User: The target is a DUF5675 family protein from Halocella sp. SP3-1, and the binder is a nanobody.

Target sequence: MITIIIQRRNKNSTCTAGTFKAISSKKKGKVTGYTLEPPDLGNKPDVSCIPAGEYEAYIRKKKSSKWGYDVIQLKNVPGRSAIQMHAGNYPKNTTGCILVGSLQGRNAVWKSKDKLAELIEFCGDEDVKVVVKD

Starting nanobody: QVQLQESGGGLVQAGGSLRLSCAASGNVTSKYTFGWYRQAPGKERELVAGILSDGMTGYADSVKGRFTISRDNAKNTVYLQMNSLKPEDTAVYYCAVSTKEGNFEDSDFKYWGQGTQVTVSS

Structure prediction before any mutation:
């Protein structure tokens, strides 16, 4: 079981910024980084970050992903569809998805594609759970 | 072609400070994205700080609040001010240039300096 814990740190009118840590129950090591989500607008579709909570997730493979690379897809997000952890650097790159990166800039995450690939490689074939904390 | 030369490394006690410099050939610090990477013995190279052509900066969690990237476009030089140094900051530090503005993926960094050693003793 891979558990990806997202800790939100700052919310403003432009975005929700945070950190993540991924750990495994089967192997040692961890992956850490930064997150960027839309502002908290009460889970309003297309404009808000999603509710805090625990979500089952899976690796959506490149062949079935609209992005042309593997992503982490969350299941059963209330009132939302296709909520993913995917690559992107700025708030305009998401309407509800969670962006990841190695560096945090002002209202930004950077090195997003490389960080996502690292996280997905760490996940391997294990089941994935995403925990979003306010 | 961009040539990069790091300087300012050395031996320092824990809690100390160092300032690294990256002198670039040509007039490039106002045009391109720069990054500071480090590589500790037995570890992979990691990006720790970045600066865009417009001066916006960003940091890895391991150095945030302790390290500051800056630049002087008149001198065509990028700096890394490293404060509150820890033994785990011991590494070779590399300056690198991405010609794809705003891109910090490892594959986007085309030009690299030779590195400068930083050693932090306890």
């Amino acid at each position: 079981m891979i558990t990806i814990i997202i800790q939100r740190r700052n919310k403003n009118s432009t975005c929700t910024a945070g950190t993540f840590k991924a750990i495994s129950s089967k192997k040692k090591g961890k992956v850490t980084g930064y997150t960027l989500e839309p502002p908290d607008l009460g889970n309003k579709p297309d404009v808000s970050c999603i509710p805090a909570g625990e979500y089952e997730a899976y690796i959506r493979k490149k062949k079935s992903s609209k992005w042309g690379y593997d992503v982490i897809q969350l299941k059963n997000v209330p009132g939302r569809s296709a909520i993913q952890m995917h690559a992107g650097n700025y708030p305009k790159n998401t309407t509800g998805c969670i962006l990841v990166g190695s560096l945090q800039g002002r209202n930004a995450v950077w090195k997003s594609k490389d960080k996502l690939a690292e996280l997905i490689e760490f996940c391997g074939d294990e089941d994935v759970k995403v925990v979003v904390k306010d | 072609q961009v040539q990069l030369q790091e300087s300012g490394g050395g031996l320092v006690q824990a809690g100390g400070s160092l300032r690294l410099s990256c002198a670039a050939s040509g007039n490039v610090t106002s045009k391109y994205t720069f990054g500071w990477y480090r590589q500790a013995p037995g570890k992979e190279r990691e990006l720790v700080a970045g600066i865009l052509s417009d001066g916006m900066t960003g940091y890895a969690d391991s150095v945030k609040g302790r390290f500051t990237i800056s630049r002087d476009n008149a001198k065509n030089t990028v700096y890394l001010q490293m404060n509150s140094l820890k033994p785990e900051d011991t590494a070779v530090y590399y300056c690198a240039v991405s010609t794809k503005e705003g891109n910090f993926e490892d594959s986007d960094f085309k030009y690299w300096g030779q590195g400068t050693q930083v050693t932090v003793s306890s």

How does the starting design sit on the target?

Reply: The structures and all changes in binding described here come from computation, not measurement. Residues are numbered sequentially along each chain, without an antibody numbering scheme.

The nanobody covers target strands carrying Leu103, Gln104 and Trp110, and reaches past Lys111 to a helix containing Ser112, Lys113 and Asp114. Its CDR2 residues Leu52 and Met56 join Phe104 of CDR3 around target Trp110, while Glu105 and Asp106, also in CDR3, meet Lys111 and the helix. From the framework, Leu47 rests against target Leu103 and Lys111, Asp61 hydrogen-bonds to target Tyr34, and Lys64 to target Gln104.

Each variant is compared with the parent sequence, meaning the best design so far.

User: What does Gly102→Arg + Asp106→Phe do?

Reply: In CDR3, Gly102 grazes target Asn89, while Asp106 forms a salt bridge with target Lys111 and a backbone hydrogen bond to Asp114. The variant is predicted to bind far more weakly, and it has no reliable placement on the target. Losing the salt bridge or adding bulk to the loop could be responsible.

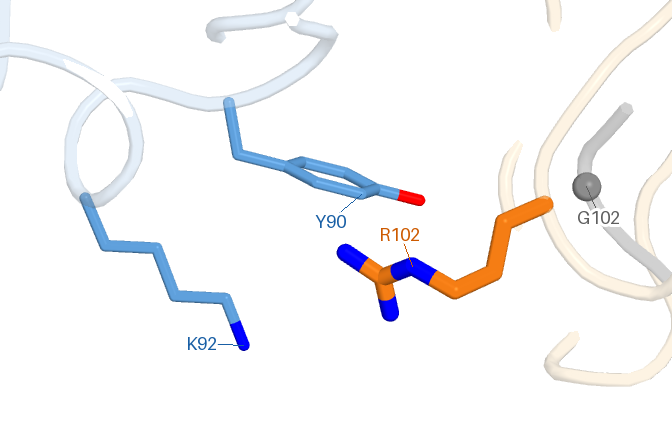
Binder Gly102→Arg is shown near target Tyr90 and Lys92, with the old residue in gray, the new side chain in orange and target residues in blue. Dashes in these pictures mark polar contacts in a single prediction; the text follows the consensus of the predictions, so the two can differ.

User: What about Phe104→Leu?

Reply: The Phe104 ring lies against target Trp110 and Lys111, and its backbone hydrogen-bonds to that lysine. Predicted binding is much weaker, with no dependable bound structure. Leucine is still hydrophobic, so the broad, flat shape of the ring probably matters.

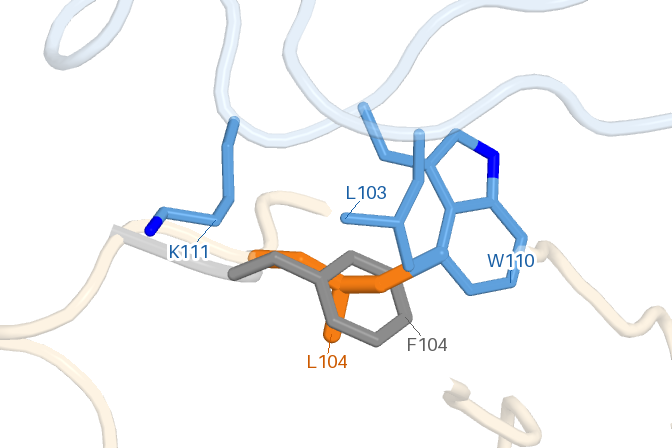
Binder Phe104→Leu is shown with target Leu103, Trp110 and Lys111.

User: And Leu52→Phe + Gly102→Leu?

Reply: Leu52 sits against target Trp110, and Gly102 just reaches target Asn89. This pair is predicted to bind far more weakly, leaving its contacts uncertain. Both mutations add volume, so crowding is plausible at either site.

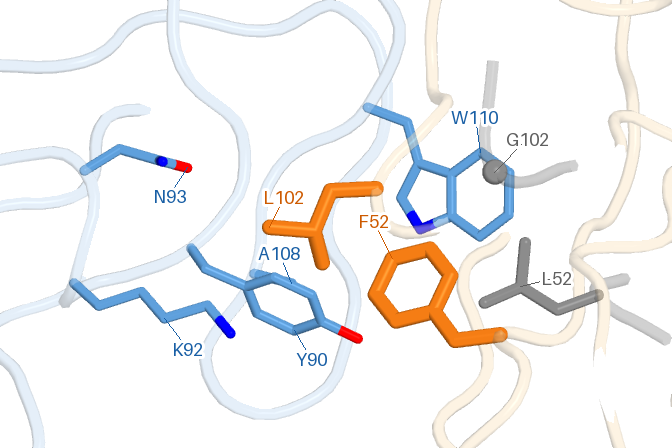
Binder Leu52→Phe + Gly102→Leu appears with target Tyr90, Lys92, Asn93, Ala108 and Trp110.

User: How does Leu52→Tyr fare?

Reply: Here only the leucine beside target Trp110 changes. The variant is expected to bind much more weakly and finds no convincing position. The space next to the tryptophan may suit a compact, branched side chain better than a long aromatic one, which would also fit the phenylalanine variant.

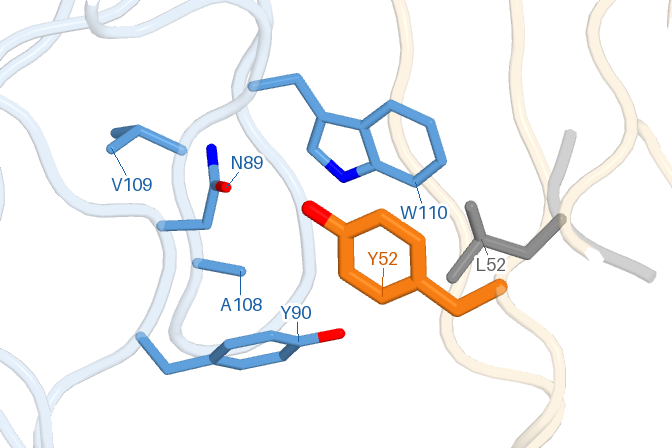
Binder Leu52→Tyr is drawn with target Asn89, Tyr90, Ala108, Val109 and Trp110.

User: What happens with Tyr59→Phe + Asp106→Asn?

Reply: Tyr59 in CDR2 hydrogen-bonds to target Gln104, backbone to backbone, and Asp106 pairs its charge with target Lys111. The prediction is far weaker binding.

Phe59 keeps the backbone bond. Asn106 still bonds through its backbone to target Asp114, but offers Lys111 a neutral hydrogen bond in place of the salt bridge. Binder Asn103 also gains a backbone bond to that lysine. The lost charge pairing is a likely cost, although removal of the tyrosine hydroxyl may contribute.

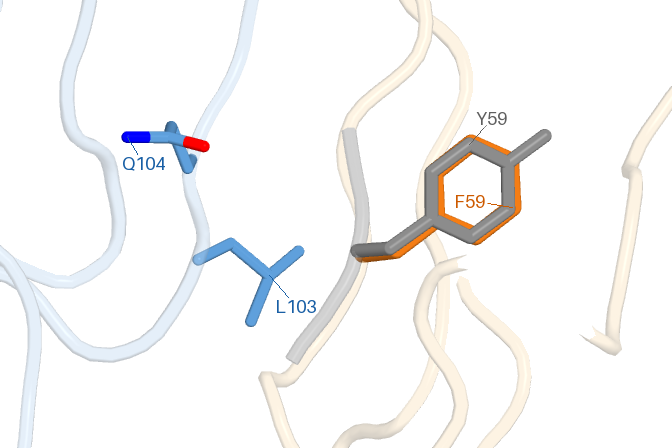
Binder Tyr59→Phe is shown beside target Leu103 and Gln104.

User: What about Gly58→Leu + Tyr59→Leu?

Reply: Gly58 in CDR2 lightly contacts target Leu103, Gln104, Gly105 and Trp110, right beside the backbone bond from Tyr59. The variant is predicted to bind much more weakly, with no trustworthy arrangement of the complex. A side chain at 58 could push the backbones apart, but the pair cannot separate that from the loss of the ring at 59.

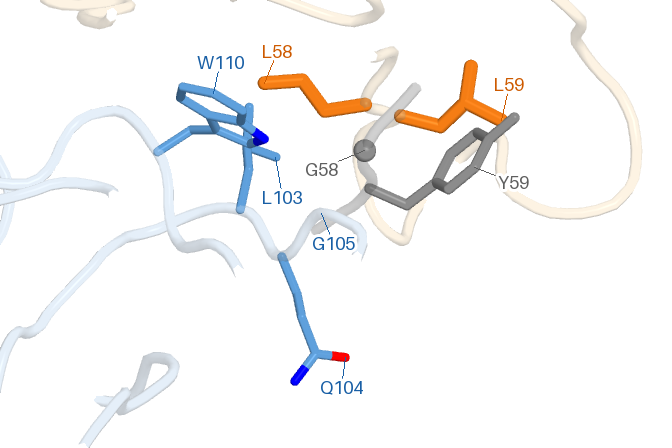
Binder Gly58→Leu + Tyr59→Leu appears with target Leu103, Gln104, Gly105 and Trp110.

User: And Met56→Ile + Gly102→Lys?

Reply: Met56 leans on target Trp110, and Gly102 skims target Asn89. Computed binding is far weaker, and new contacts cannot be assigned. Branched isoleucine may fit less well than flexible methionine, or CDR3 may need its glycine. Each replacement of Gly102 so far comes with another mutation, so its share is unknown.

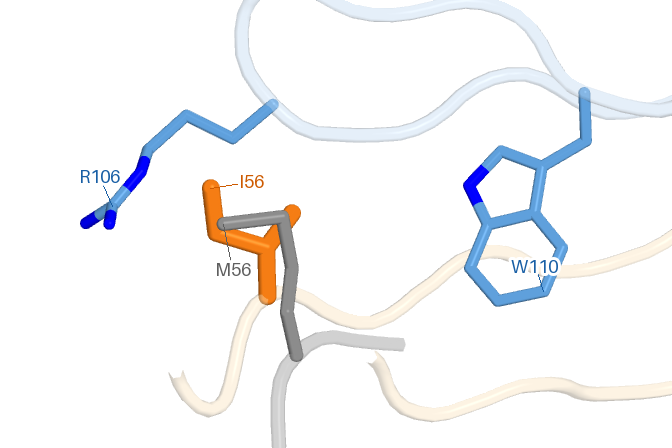
Binder Met56→Ile is drawn with target Arg106 and Trp110.

User: What does Tyr32→Asn + Met56→Glu do?

Reply: Tyr32 in CDR1 has no persistent target contact, whereas Met56 helps cover target Trp110. This variant is predicted to bind much more weakly.

Glu56 still lies against the tryptophan and adds a salt bridge to target Arg106, while Asn32 makes no lasting contact. Those contacts do not explain the drop. Stripping water from a charge beside the ring may be costly, or Tyr32 may support the nanobody's loops.

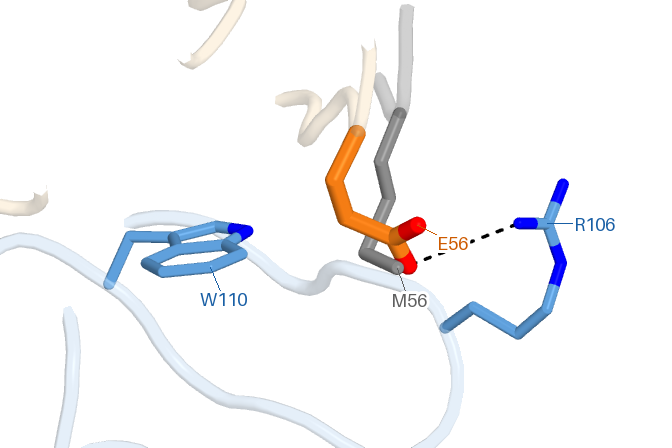
Binder Met56→Glu is shown with target Arg106 and Trp110.

User: What about Gly58→Leu alone?

Reply: This replaces the glycine facing target Leu103 through Gly105 and Trp110, leaving binder Tyr59 intact. Modelled binding is far weaker, with no settled placement. Leucine at 58 is therefore enough to cause a large predicted loss, probably because there is little room against the target strand.

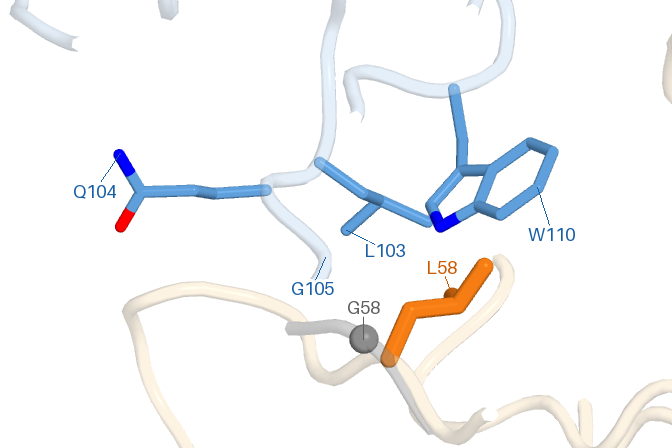
Binder Gly58→Leu appears with target Leu103, Gln104, Gly105 and Trp110.

User: How does Gly50→Val + Glu105→Val fare?

Reply: Gly50 in CDR2 only brushes target Leu103 and Trp110. Glu105 lies against target Lys111, Lys113 and Asp114 and hydrogen-bonds to the backbone of Ser112 through Asp114, though it sits near Asp114's like charge. The variant is predicted to bind more tightly and becomes the parent sequence.

Val50 now nestles against target Leu103 and Trp110, while Val105 retains only contact with Asp114. Elsewhere, binder Met56 reaches target Tyr90, and the backbone of binder Asn103 bonds to target Asn89. Filling a hydrophobic gap could explain the gain, as could easing charge repulsion; this variant alone cannot distinguish them.

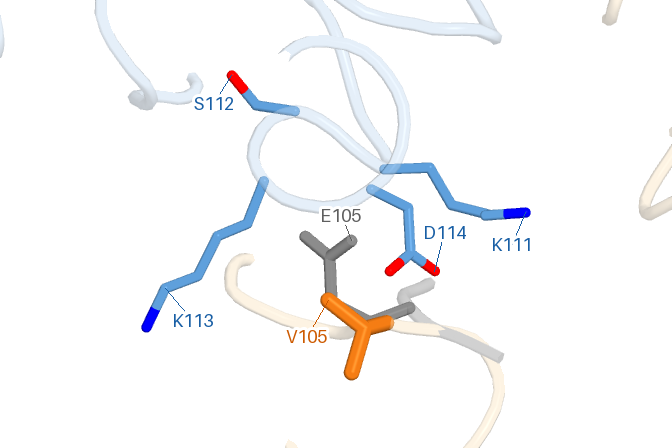
Binder Glu105→Val is drawn with target Lys111, Ser112, Lys113 and Asp114.

User: On that parent sequence, what does Gly58→Arg do?

Reply: Gly58 still makes glancing contact with target Leu103 through Gly105 and Trp110. With arginine, the nanobody is expected to bind far more weakly and cannot be placed reliably. A charged and a hydrophobic replacement behave alike, suggesting that this position needs glycine's small size or backbone freedom.

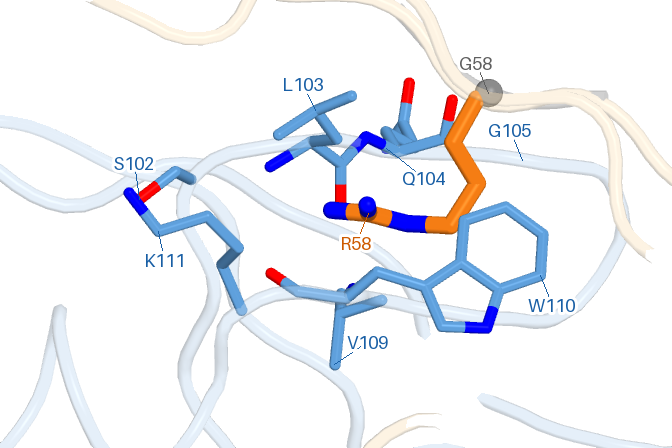
Binder Gly58→Arg is overlaid on the earlier design's pose, with target residues including Leu103, Gln104, Gly105 and Trp110.

User: And Phe104→Met?

Reply: In this parent sequence, Phe104 rests against target Trp110 and Lys111. Predicted binding becomes much weaker, and the bound arrangement is uncertain. Methionine is similar in size, but its flexible chain probably cannot reproduce the surface of a rigid ring.

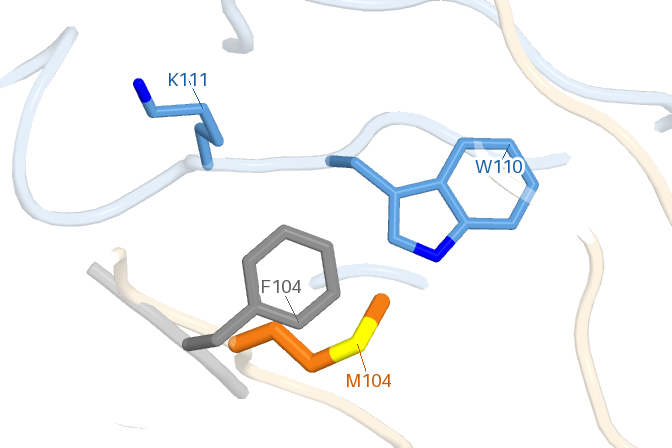
Binder Phe104→Met is shown with target Trp110 and Lys111.

User: What about Phe104→Leu in this background?

Reply: It removes the same ring from target Trp110 and Lys111, now with both new valines present. The variant is again predicted to bind far more weakly, without a credible placement. Leucine gives this result in both backgrounds, strengthening the inference that an aromatic ring suits this site.

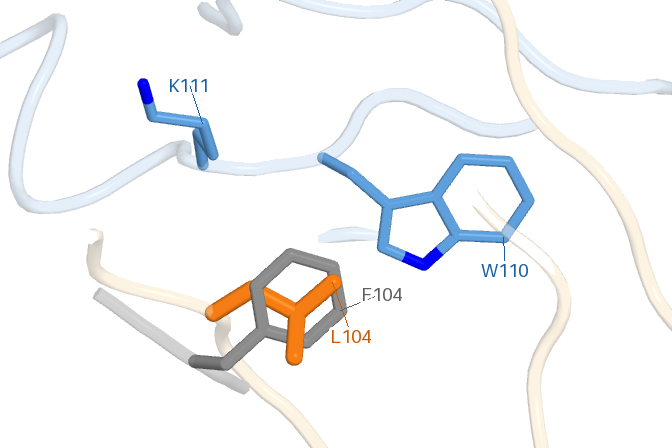
Binder Phe104→Leu appears beside target Trp110 and Lys111.

User: What happens with Val105→Glu?

Reply: Val105 touches target Asp114, and this mutation restores the starting residue while keeping Val50. The result is predicted to bind more tightly and becomes the parent sequence.

Glu105 regains contact with target Lys111 and Lys113 and hydrogen-bonds to the backbone of Lys113 and Asp114. The contacts from binder Met56 to target Tyr90 and binder Asn103 to target Asn89 disappear. A carboxylate suits the exposed backbone NH groups at the start of a helix, which probably outweighs repulsion from Asp114. This also assigns the earlier gain to Gly50→Val, since valine is the less favorable residue at 105.

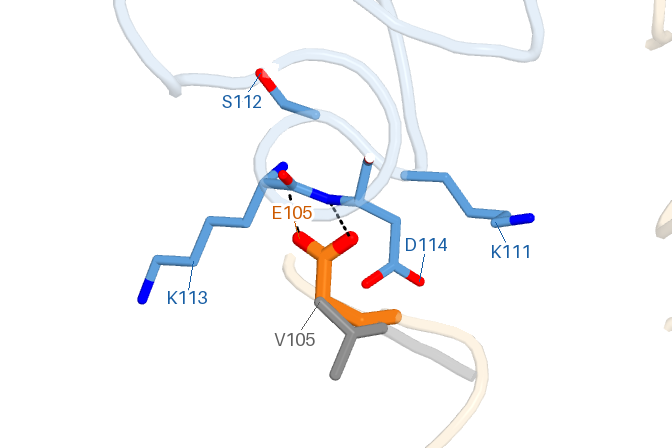
Binder Val105→Glu is drawn with target Lys111, Ser112, Lys113 and Asp114.

User: How does Asp106→Pro fare?

Reply: Asp106 lies against target Lys111 and forms a salt bridge with it, while its backbone bonds to target Asp114 despite their like charges. The prediction is much weaker binding, with no well-defined complex. Proline removes both the charge and the backbone NH, and it restricts the loop. Any of these could matter, but charge loss is common to all the replacements at 106.

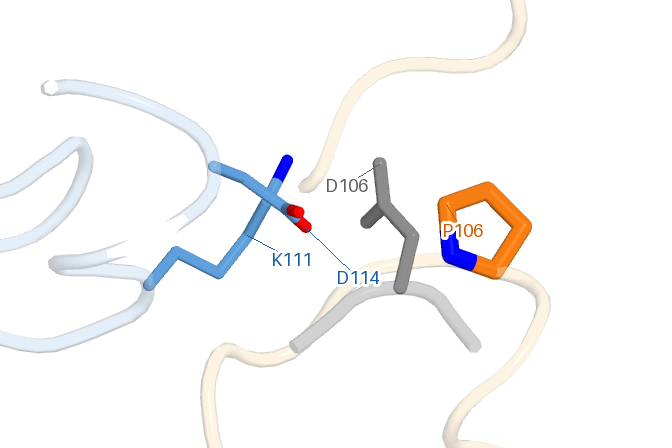
Binder Asp106→Pro is overlaid on the earlier design's pose, with target Lys111 and Asp114.

User: And Asn103→Gln?

Reply: Asn103 in CDR3 makes only faint contact with target Asn89. This variant is predicted to bind more weakly, though the loss is less severe than the earlier ones.

Gln103 touches Asn89 just as lightly. Nearby, the backbone of binder Gly102 bonds to target Tyr90, and binder Phe104 trades its packing against target Lys111 for a backbone hydrogen bond. The longer side chain may shift CDR3 into a poorer fit, even with those added bonds.

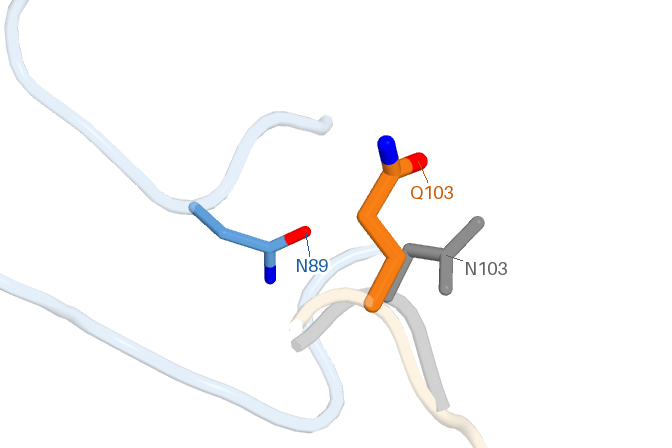
Binder Asn103→Gln is shown with target Asn89.

User: What does Thr57→Asn do?

Reply: Thr57 in CDR2 skirts target Gln104, Gly105, Arg106 and Trp110. Predicted binding is essentially unchanged, and the parent sequence keeps threonine. Asn57 makes the same marginal contacts, so exchanging these small polar side chains probably matters little to the interface.

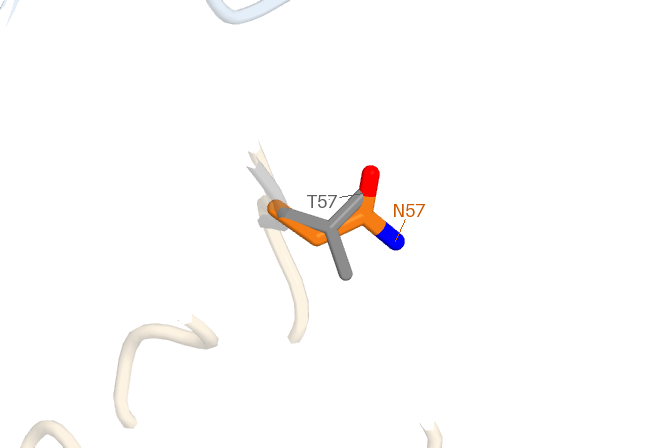
Binder Thr57→Asn is shown with no target residue near enough to be drawn.

User: Which design comes out best overall?

Reply: It is the starting nanobody with only Gly50→Val, which is predicted to bind far more tightly than the start and has a confidently modelled interface. Val50 joins the hydrophobic contacts around target Leu103 and Trp110, and the backbone of binder Gly102 hydrogen-bonds to that tryptophan.

Final nanobody: QVQLQESGGGLVQAGGSLRLSCAASGNVTSKYTFGWYRQAPGKERELVAVILSDGMTGYADSVKGRFTISRDNAKNTVYLQMNSLKPEDTAVYYCAVSTKEGNFEDSDFKYWGQGTQVTVSS

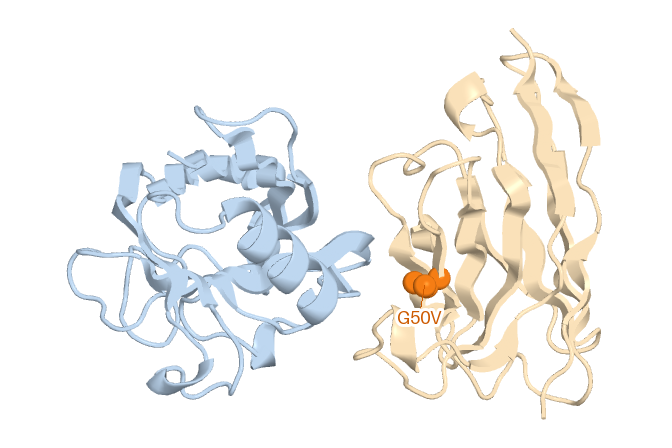
The whole final complex shows the target in pale blue and the binder in pale orange, with the side chain from Gly50→Val as orange spheres.

User: What does this target want from a binder?

Reply: The predictions favor a closely fitted hydrophobic surface over target Leu103 and Trp110. On the binder, that means valine at 50, leucine at 52 and an aromatic ring at 104, supported by Leu47 and Met56. Beside it, they favor glycine at 58, where the binder approaches the target strand and residue 59 bonds to its backbone. Framework Asp61 and Lys64 add hydrogen bonds, though their importance is untested.

At target Lys111 and the helix, the predictions favor acidic binder residues: Glu105 for the helix backbone and, probably, Asp106 for the salt bridge. They also prefer asparagine to glutamine at binder position 103, while 57 accepts threonine or asparagine.

They argue against bulk at binder position 58, tyrosine at 52, nonaromatic replacements at 104 and proline at 106. Large side chains at 102, replacements of Met56 and other neutral residues at 106 also look unfavorable, though that evidence comes only from paired mutations.